Nanobody design against alanine--tRNA ligase

Target, alanine--tRNA ligase: MPGVDAEALKTAAERLQQKLGESAVVLGSGTEGKVSLVAAFSKSVNGKGLQAGKFIGGIAKMCGGGGGGRPNLAQAGGRDPSKLKEALDSARELLVDGLR

Starting nanobody, numbered sequentially along its chain: QVQLVESGGGSVQAGGSLRLSCAASGSVSSIEAFGWFRQAPGKEREGVAALRVKTGKTYYANSVKGRFTVSLDNAKNTVYLQMNSLKPEDTALYYCAALIFDTDFPFNEYIYNYWGQGTQVTVSA

Backbone model:
């Protein structure tokens, strides 16, 4: 989601999780020299050992940044939007593997 | 969206005091914490002080503890940084930042969602 404000990104992640129910949601947005990432993980996802804060912090390193938060909702930032697609692809692969 | 505007910067002699202000507007009810950061020429940006809105809990870098005080006027949506006993090494561009997520990392600049333009503080010997 290019150029999306942080408040809008948070709201989108929360709404998507409500719609999907038990889910792992990761959203990202890039703009001038800035990356924003949000992760929203349900209780069933946490039960499988995945925590949003630890997960999104690891993904943000690919974008030259970091992050954290709670197991169910967390966020991260970075300075390299050119890495955003690669970071989101990695997130998808890690979530697929982790939720098996 | 949140907008942040810093003011109160300026030049002062060592040992002096300044008070910085940061006025927040827009979606101010979404703010969980405010942070003050600074960047001296040629150095990395560093956290200086932070305040959690709901609890009033404050955090300070060791280099400023005892000299700087962060406070919040909820009625005015304005956060302040009172800087006392200023030293030449406090010279920097000071930024106000706002965080809209609940997290325990007050000095992690990458989690702060909104930033002001900065206000210059210069401390001469």
């Amino acid at each position: 989601m290019p150029g999306v404000d942080a408040e809008a990104l948070k709201t989108a992640a929360e709404r998507l999780q409500q719609k999907l129910g038990e889910s792992a949601v990761v959203l990202g947005s890039g703009t001038e020299g800035k990356v924003s990432l949000v992760a929203a993980f349900s209780k069933s996802v946490n039960g499988k050992g995945l925590q949003a804060g630890k997960f999104i912090g690891g993904i943000a390193k690919m974008c030259g940044g970091g992050g954290g938060g709670r197991p169910n909702l967390a966020q991260a930032g970075g300075r390299d939007p050119s890495k955003l697609k690669e970071a989101l692809d990695s997130a998808r692969e890690l979530l697929v593997d982790g939720l098996r | 969206q949140v907008q942040l505007v810093e003011s109160g910067g300026g030049s002062v002699q060592a040992g002096g005091s300044l008070r910085l202000s940061c006025a927040a507007s827009g979606s101010v009810s979404s703010i969980e914490a405010f942070g003050w950061f600074r960047q001296a020429p040629g150095k990395e940006r560093e956290g200086v002080a932070a305040l959690r809105v709901k609890t009033g809990k404050t955090y300070y870098a060791n280099s400023v503890k005892g000299r700087f005080t962060v406070s919040l006027d909820n009625a005015k949506n304005t956060v302040y940084l009172q800087m006392n006993s200023l030293k030449p090494e406090d010279t920097a561009l000071y930024y106000c930042a706002a965080l809209i997520f609940d997290t325990d990392f007050p000095f992690n600049e990458y989690i702060y969602n909104y930033w002001g333009q900065g206000t210059q503080v210069t401390v001469s010997a």

All structures and binding effects described here were predicted by a model, and none was measured experimentally.

Round 1 made the swap p.Tyr114Leu in the binder's CDR3. The tyrosine had rested against target Asp5 and hydrogen-bonded to it and to the Glu7 backbone. Predicted affinity fell, and the starting design remained the parent. No reliable pose emerged, but leucine lacks the ring and hydroxyl that probably supported those contacts.

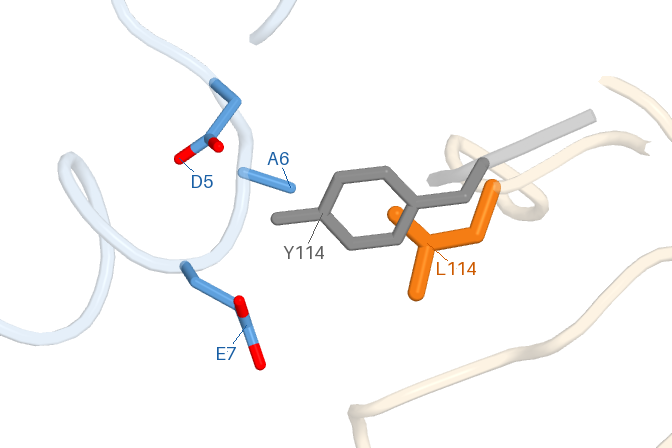
The p.Tyr114Leu swap, old side chain gray and new orange, with target Asp5, Ala6 and Glu7 in blue. Here and below, any dashes link polar atoms that lie close in one sampled model; the text counts only contacts that most of the models share.

Round 2 combined p.Leu99Ile, p.Phe101Tyr, p.Phe105Val and p.Tyr110Arg in CDR3. Leu99 had grazed target Gln75, while Phe101 nestled among target Lys10, Val38, Leu73, Ala74 and Gln75. Phe105 had touched target Gly68, and Tyr110 target Gly65, Gly77 and Arg79. The combination was computed to be strongly unfavorable. Its placement was uncertain; burying a hydroxyl at 101 was one possible cost.

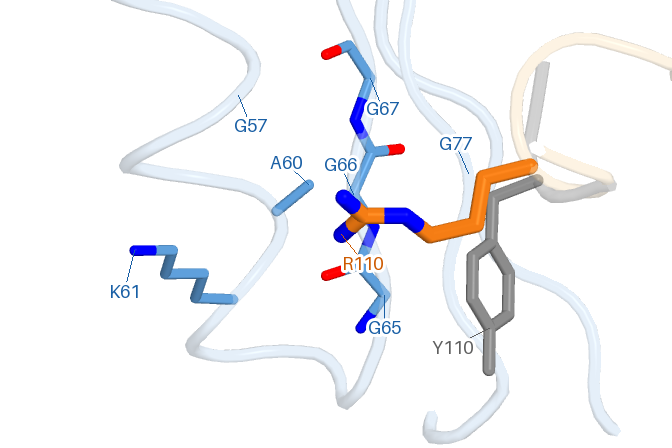
The p.Tyr110Arg swap overlaid on the parent's pose, near target Gly65, Gly66 and Gly77.

Round 3 joined p.Ser27His in CDR1 to p.Asn108Gln, p.Ile111Glu and p.Asn113Gln in CDR3. Ser27 had hydrogen-bonded to target Glu7, and Asn108 had brushed target Gly66 and Gly67. Ile111 and Asn113 had touched target Gly67 and Ala6, respectively, and both bonded to Gln75. Predicted affinity decreased sharply. The model found no dependable pose, though glutamate's charge plausibly suited the glycine-rich strand poorly.

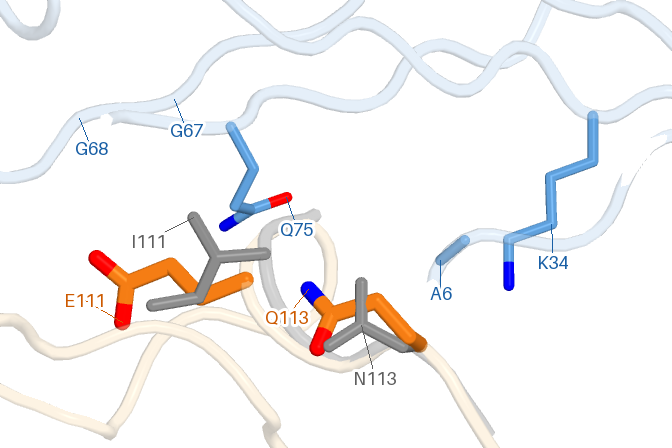
Swaps p.Asn113Gln and p.Ile111Glu with target Ala6, Gly67, Gly68 and Gln75.

Round 4 paired p.Leu99Thr with p.Tyr110Asn. Leu99 had scarcely reached target Gln75, whereas Tyr110 had hydrogen-bonded to target Arg79 and the Gly77 backbone. Predicted affinity held about level, and the parent stayed. Thr99 remained marginal, Asn110 lay against target Gly66, and binder Asp104 gained a salt bridge to target Arg70, perhaps offsetting bonds lost here and elsewhere.

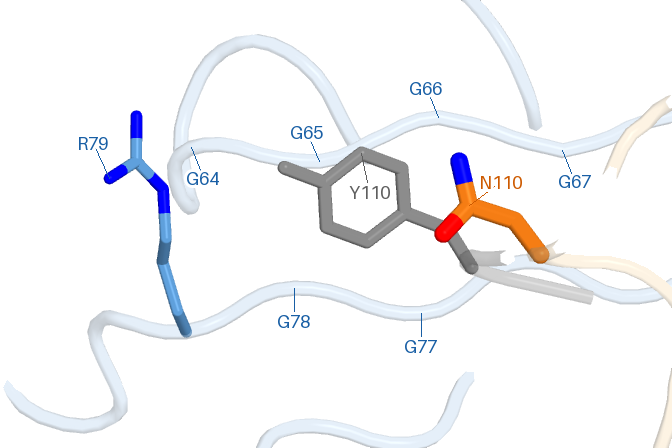
The p.Tyr110Asn swap beside target Gly65, Gly66, Gly77 and Arg79.

Round 5 introduced p.Ile100Trp, p.Phe101Met, p.Phe105His and p.Asn113His. Ile100 had leaned on Ala6 and Glu7 of the target helix, with a backbone bond to Lys10. Phe101 had filled the site around target Val38, Phe105 had met target Gly68, and Asn113 target Ala6 and Gln75. By the model, this variant was far less likely to bind. It could not be placed reliably; tryptophan may have crowded the helix.

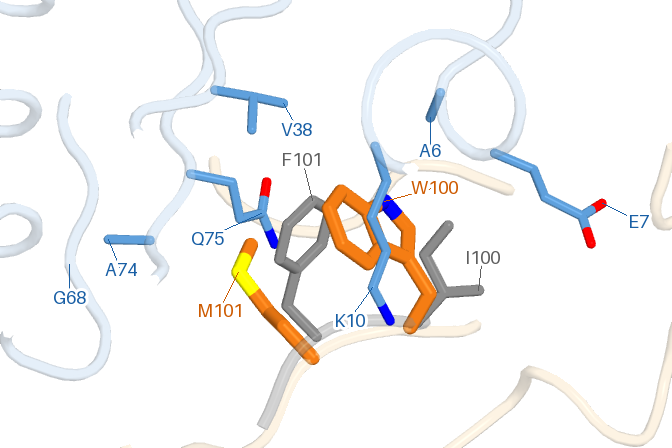
Swaps p.Phe101Met and p.Ile100Trp overlaid on the parent's pose, near target Glu7, Lys10 and Val38.

Round 6 tried p.Ser27Thr and p.Ile100Ala, at two binder positions that had contacted target Glu7. Predicted affinity fell steeply. No clear pose resulted. Alanine presumably covered less of the helix than isoleucine, although the threonine could also have contributed.

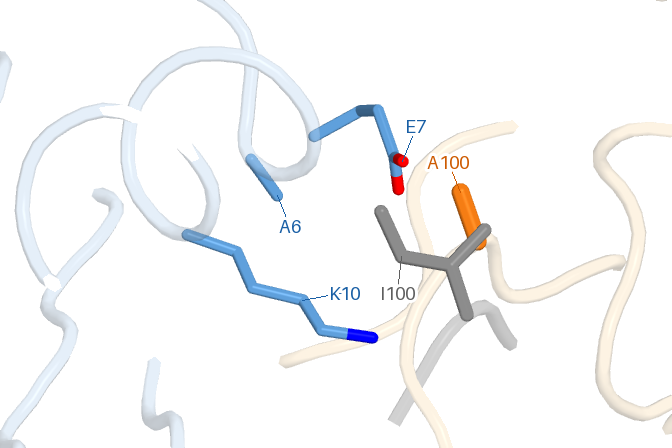
The p.Ile100Ala swap with target Ala6, Glu7 and Lys10.

Round 7 made only p.Phe101Pro, replacing the ring lodged between target Lys10 and the strands bearing Val38 and Leu73 to Gln75. The variant was far inferior by the score. Its pose was unresolved, but proline probably both emptied that site and constrained the loop backbone.

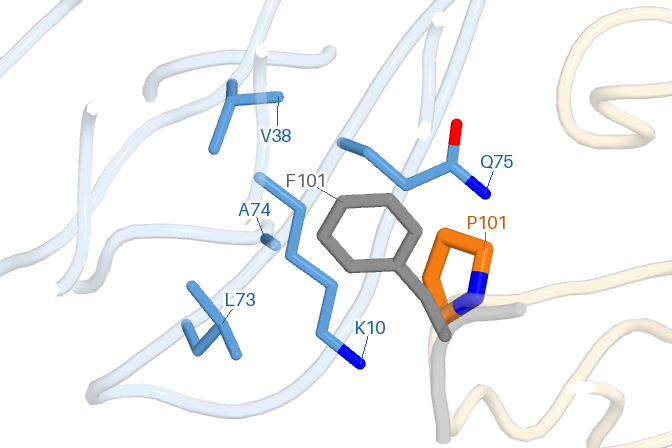
The p.Phe101Pro swap overlaid on the parent's pose, among target Lys10, Val38 and Leu73.

Round 8 coupled p.Ser27Tyr with p.Tyr114Gly. Both original residues had hydrogen-bonded to target Glu7, and Tyr114 also to target Asp5. The pair was computed to be highly unfavorable. No trustworthy pose was available, though losing the side chain at 114 was a likely cost, consistent with round 1.

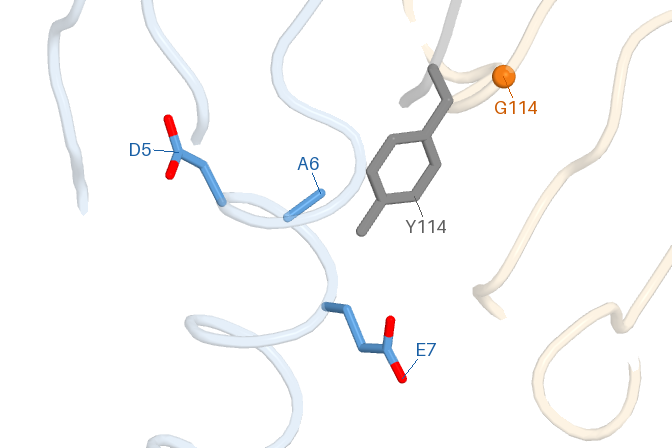
The p.Tyr114Gly swap with target Asp5, Ala6 and Glu7.

Round 9 combined p.Phe34Met in CDR1 with p.Leu99Ser. Phe34 had made no lasting target contact, and Leu99 had only grazed target Gln75. Predicted affinity rose sharply, and this design became the parent. Ser99 hydrogen-bonded to target Gln75, suggesting that a small polar side chain suited that amide. Binder Ile100 gained packing against target Lys10 and Tyr114 a bond to target Glu7, while binder Gln1 and Ser27 lost their Glu7 bonds and Asp102 its salt bridge to target Arg70. Met34 stayed off the target but might have helped seat CDR3, so neither swap earned sole credit.

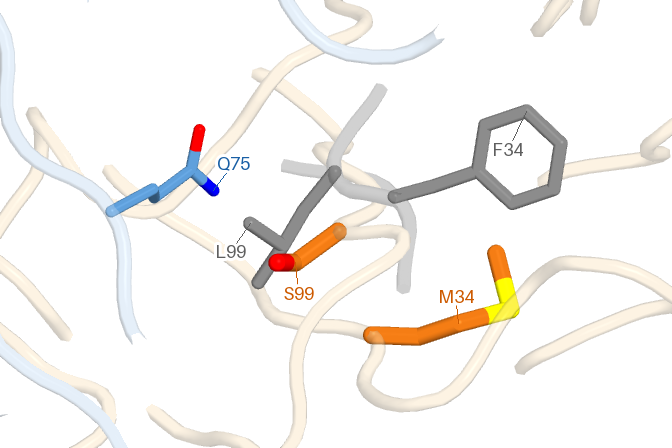
Swaps p.Leu99Ser and p.Phe34Met with target Gln75.

Round 10 made p.Phe105Gln, p.Phe107Leu, p.Asn108Gly and p.Asn113Asp. In this parent neither phenylalanine had steadily touched the target, while Asn108 bonded to the target's Gly67 backbone and Asn113 to its Gln75. Predicted affinity decreased greatly. Asp113 kept its bond and touched target Ala6, but Gly108 lost contact, and its flexibility may have loosened the loop.

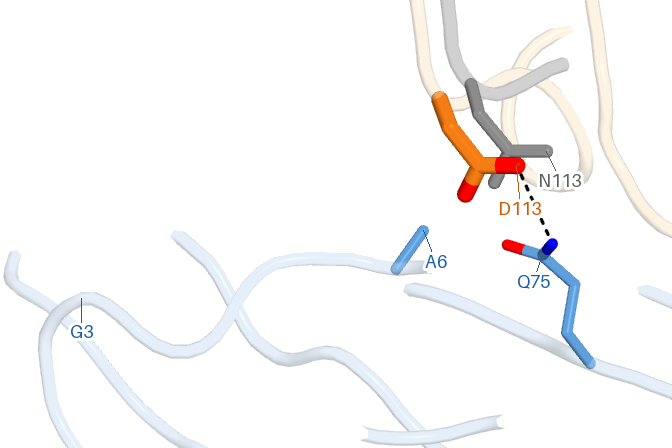
The p.Asn113Asp swap near target Gly3, Ala6 and Gln75.

Round 11 tested p.Ile111Val alone. The isoleucine had covered target Gly67 and Gly68 and bonded through its backbone to Gln75. The swap was computed to be favorable and was carried forward. Val111 retained the Gly68 contact and that bond, while binder Asp104 gained a backbone bond to target Gly69 and contact with Arg70. The shorter side chain probably let the loop settle closer to the strand.

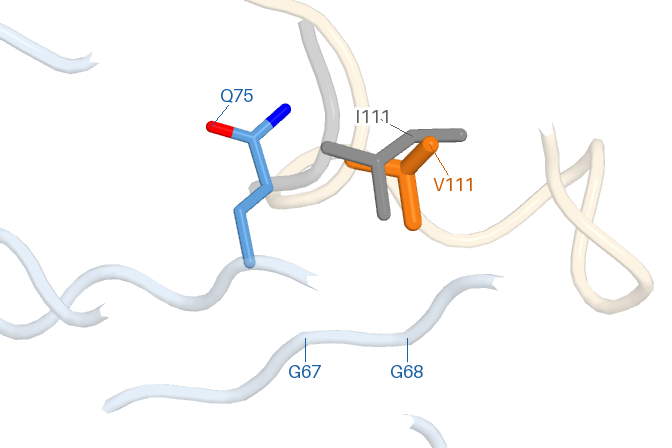
The p.Ile111Val swap with target Gly67, Gly68 and Gln75.

Round 12 added p.Arg52Asn and p.Val53Thr in CDR2, plus p.Phe105Gln and p.Tyr110Phe. Binder Arg52 had sat near the like-charged target Arg70, and binder Val53 had no steady contact. Phe105 had touched target Gly53 and Gly68, and Tyr110 had bonded to target Arg79. The result was inferior by the score. Gln105 bonded to the target's Gly67 backbone and salt bridges formed elsewhere, but Phe110 lacked the Arg79 hydrogen bond and binder Asp104 lost its recent contacts. Those losses apparently outweighed any relief of charge repulsion.

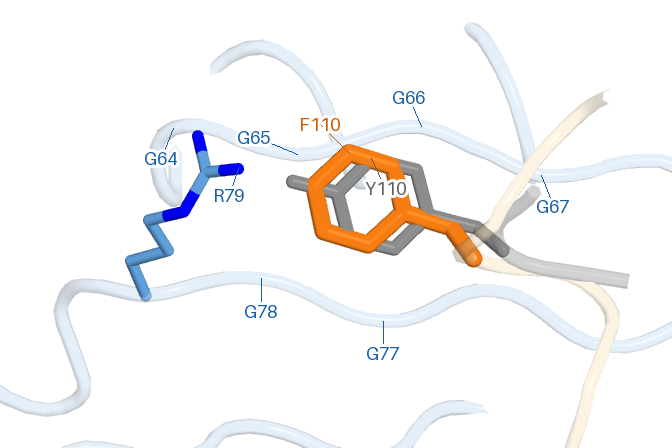
The p.Tyr110Phe swap beside target Gly65, Gly66, Gly77 and Arg79.

Round 13 isolated p.Phe105Val, where the ring had lain against target Gly53 and Gly68. Predicted affinity was essentially unchanged, so the parent stood. Valine still reached Gly68, suggesting that the ring was dispensable.

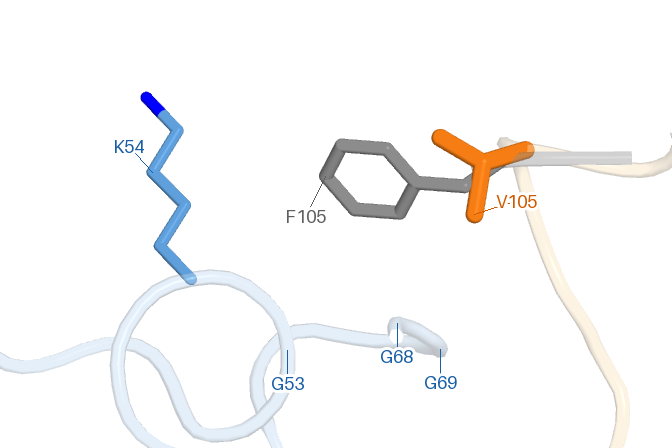
The p.Phe105Val swap with target Gly53, Lys54, Gly68 and Gly69.

Round 14 repeated p.Phe105Val alongside p.Val53Thr, p.Thr55Asp and p.Lys57Ser, at CDR2 positions that had no steady target contact. Predicted affinity increased, and all four swaps entered the parent. Val105 touched target Gly68, and target Arg70 regained its salt bridge with binder Asp102 and bonded to the Thr103 backbone, while losing its packing with binder Asp104. Since valine alone had been neutral, the CDR2 swaps probably contributed. They still lacked direct contacts, but their more negative charge may have suited Arg70.

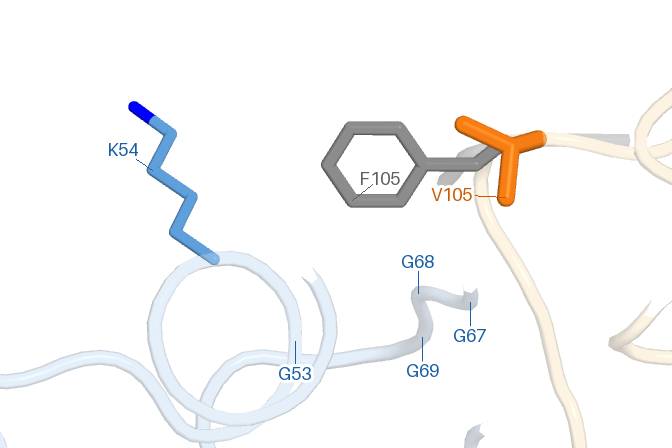
The p.Phe105Val swap near target Gly53 and Gly67 to Gly69.

Round 15 brought p.Val105Gln, p.Asn108Gly, p.Tyr110Phe and p.Asn113Val. The first three positions had lain along target Gly65 to Gly68, Asn108 only loosely. Tyr110 had bonded to target Arg79, and Asn113 to target Gly3 and Gln75. The model rated this variant much less likely to bind. Val113 kept the Gly3 backbone bond and Phe110 gained a backbone bond to target Gln75, but binder positions 99 and 113 lost their Gln75 bonds. That disruption, the missing Arg79 bond and poorer glycine coverage were all plausible causes.

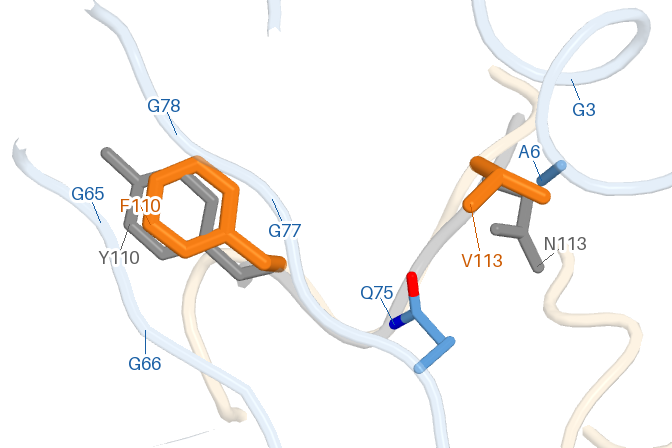
Swaps p.Tyr110Phe and p.Asn113Val with target Gly3, Ala6, Gly65 and Gln75.

Round 16 combined p.Asp104Asn, p.Tyr110His, p.Val111Ala and p.Asn113Asp. Asp104 had bonded to the target's Gly69 backbone, Tyr110 to its Arg79, and Val111 and Asn113 to its Gln75. Predicted affinity fell a long way. With no credible pose, contacts could not explain the result, though alanine may have been too small to cover target Gly67 and Gly68.

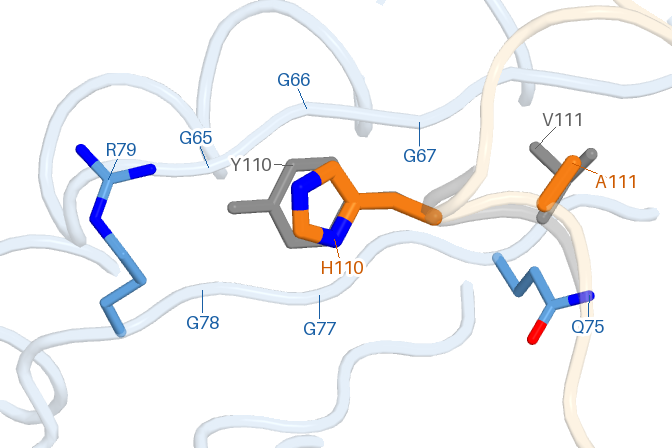
Swaps p.Tyr110His and p.Val111Ala overlaid on the parent's pose, near target Gly67, Gln75 and Arg79.

Round 17 paired p.Asp102Asn with p.Asp104Leu. Asp102 had formed the salt bridge to target Arg70, and Asp104 the bond to target Gly69. This was computed to be unfavorable. Both new residues touched Arg70, and Leu104 also met Gly69, but neutral packing seemed a poor substitute for acidic groups near an arginine.

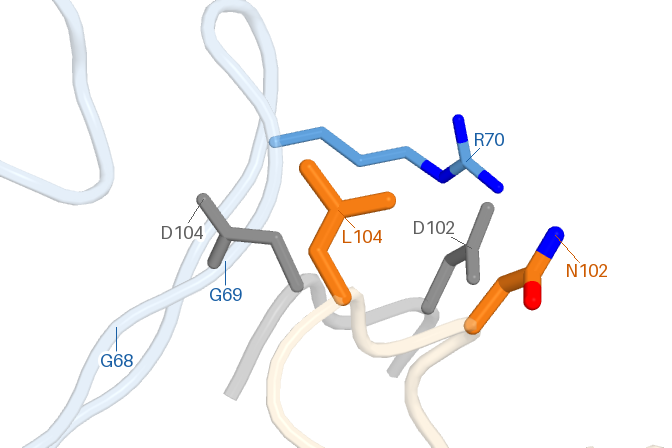
Swaps p.Asp104Leu and p.Asp102Asn with target Gly68, Gly69 and Arg70.

The best design came from round 14, with a confidently modelled interface, and was far superior to the start by the score. It carried p.Phe34Met, p.Val53Thr, p.Thr55Asp, p.Lys57Ser, p.Leu99Ser, p.Phe105Val and p.Ile111Val.

Final nanobody: QVQLVESGGGSVQAGGSLRLSCAASGSVSSIEAMGWFRQAPGKEREGVAALRTKDGSTYYANSVKGRFTVSLDNAKNTVYLQMNSLKPEDTALYYCAASIFDTDVPFNEYVYNYWGQGTQVTVSA

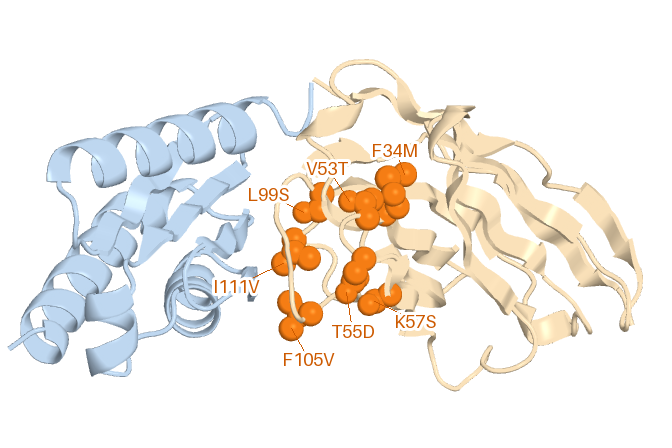
The final complex, target pale blue and binder pale orange, with side chains changed from the start as orange spheres.

The predictions favored an interface carried by CDR3, with Ile100 against the target helix, Phe101 between helix and strands, and Tyr114 bonding to target Glu7. Small polar Ser99 and Asn113 suited target Gln75. Over the target's glycine-rich strand, valine was preferred at binder position 111 and sufficient at 105. Acidic Asp102 and Asp104 suited the region around target Arg70, and Tyr110 reached target Arg79, although asparagine was tolerated there in one pairing. The predictions argued directly against proline at 101 and leucine at 114. On the weaker evidence of combined swaps, they also discouraged greatly resizing Ile100, placing glycine at 108 or charge at 111, replacing Asn113, and removing the Tyr110 hydroxyl or the acids at 102 and 104.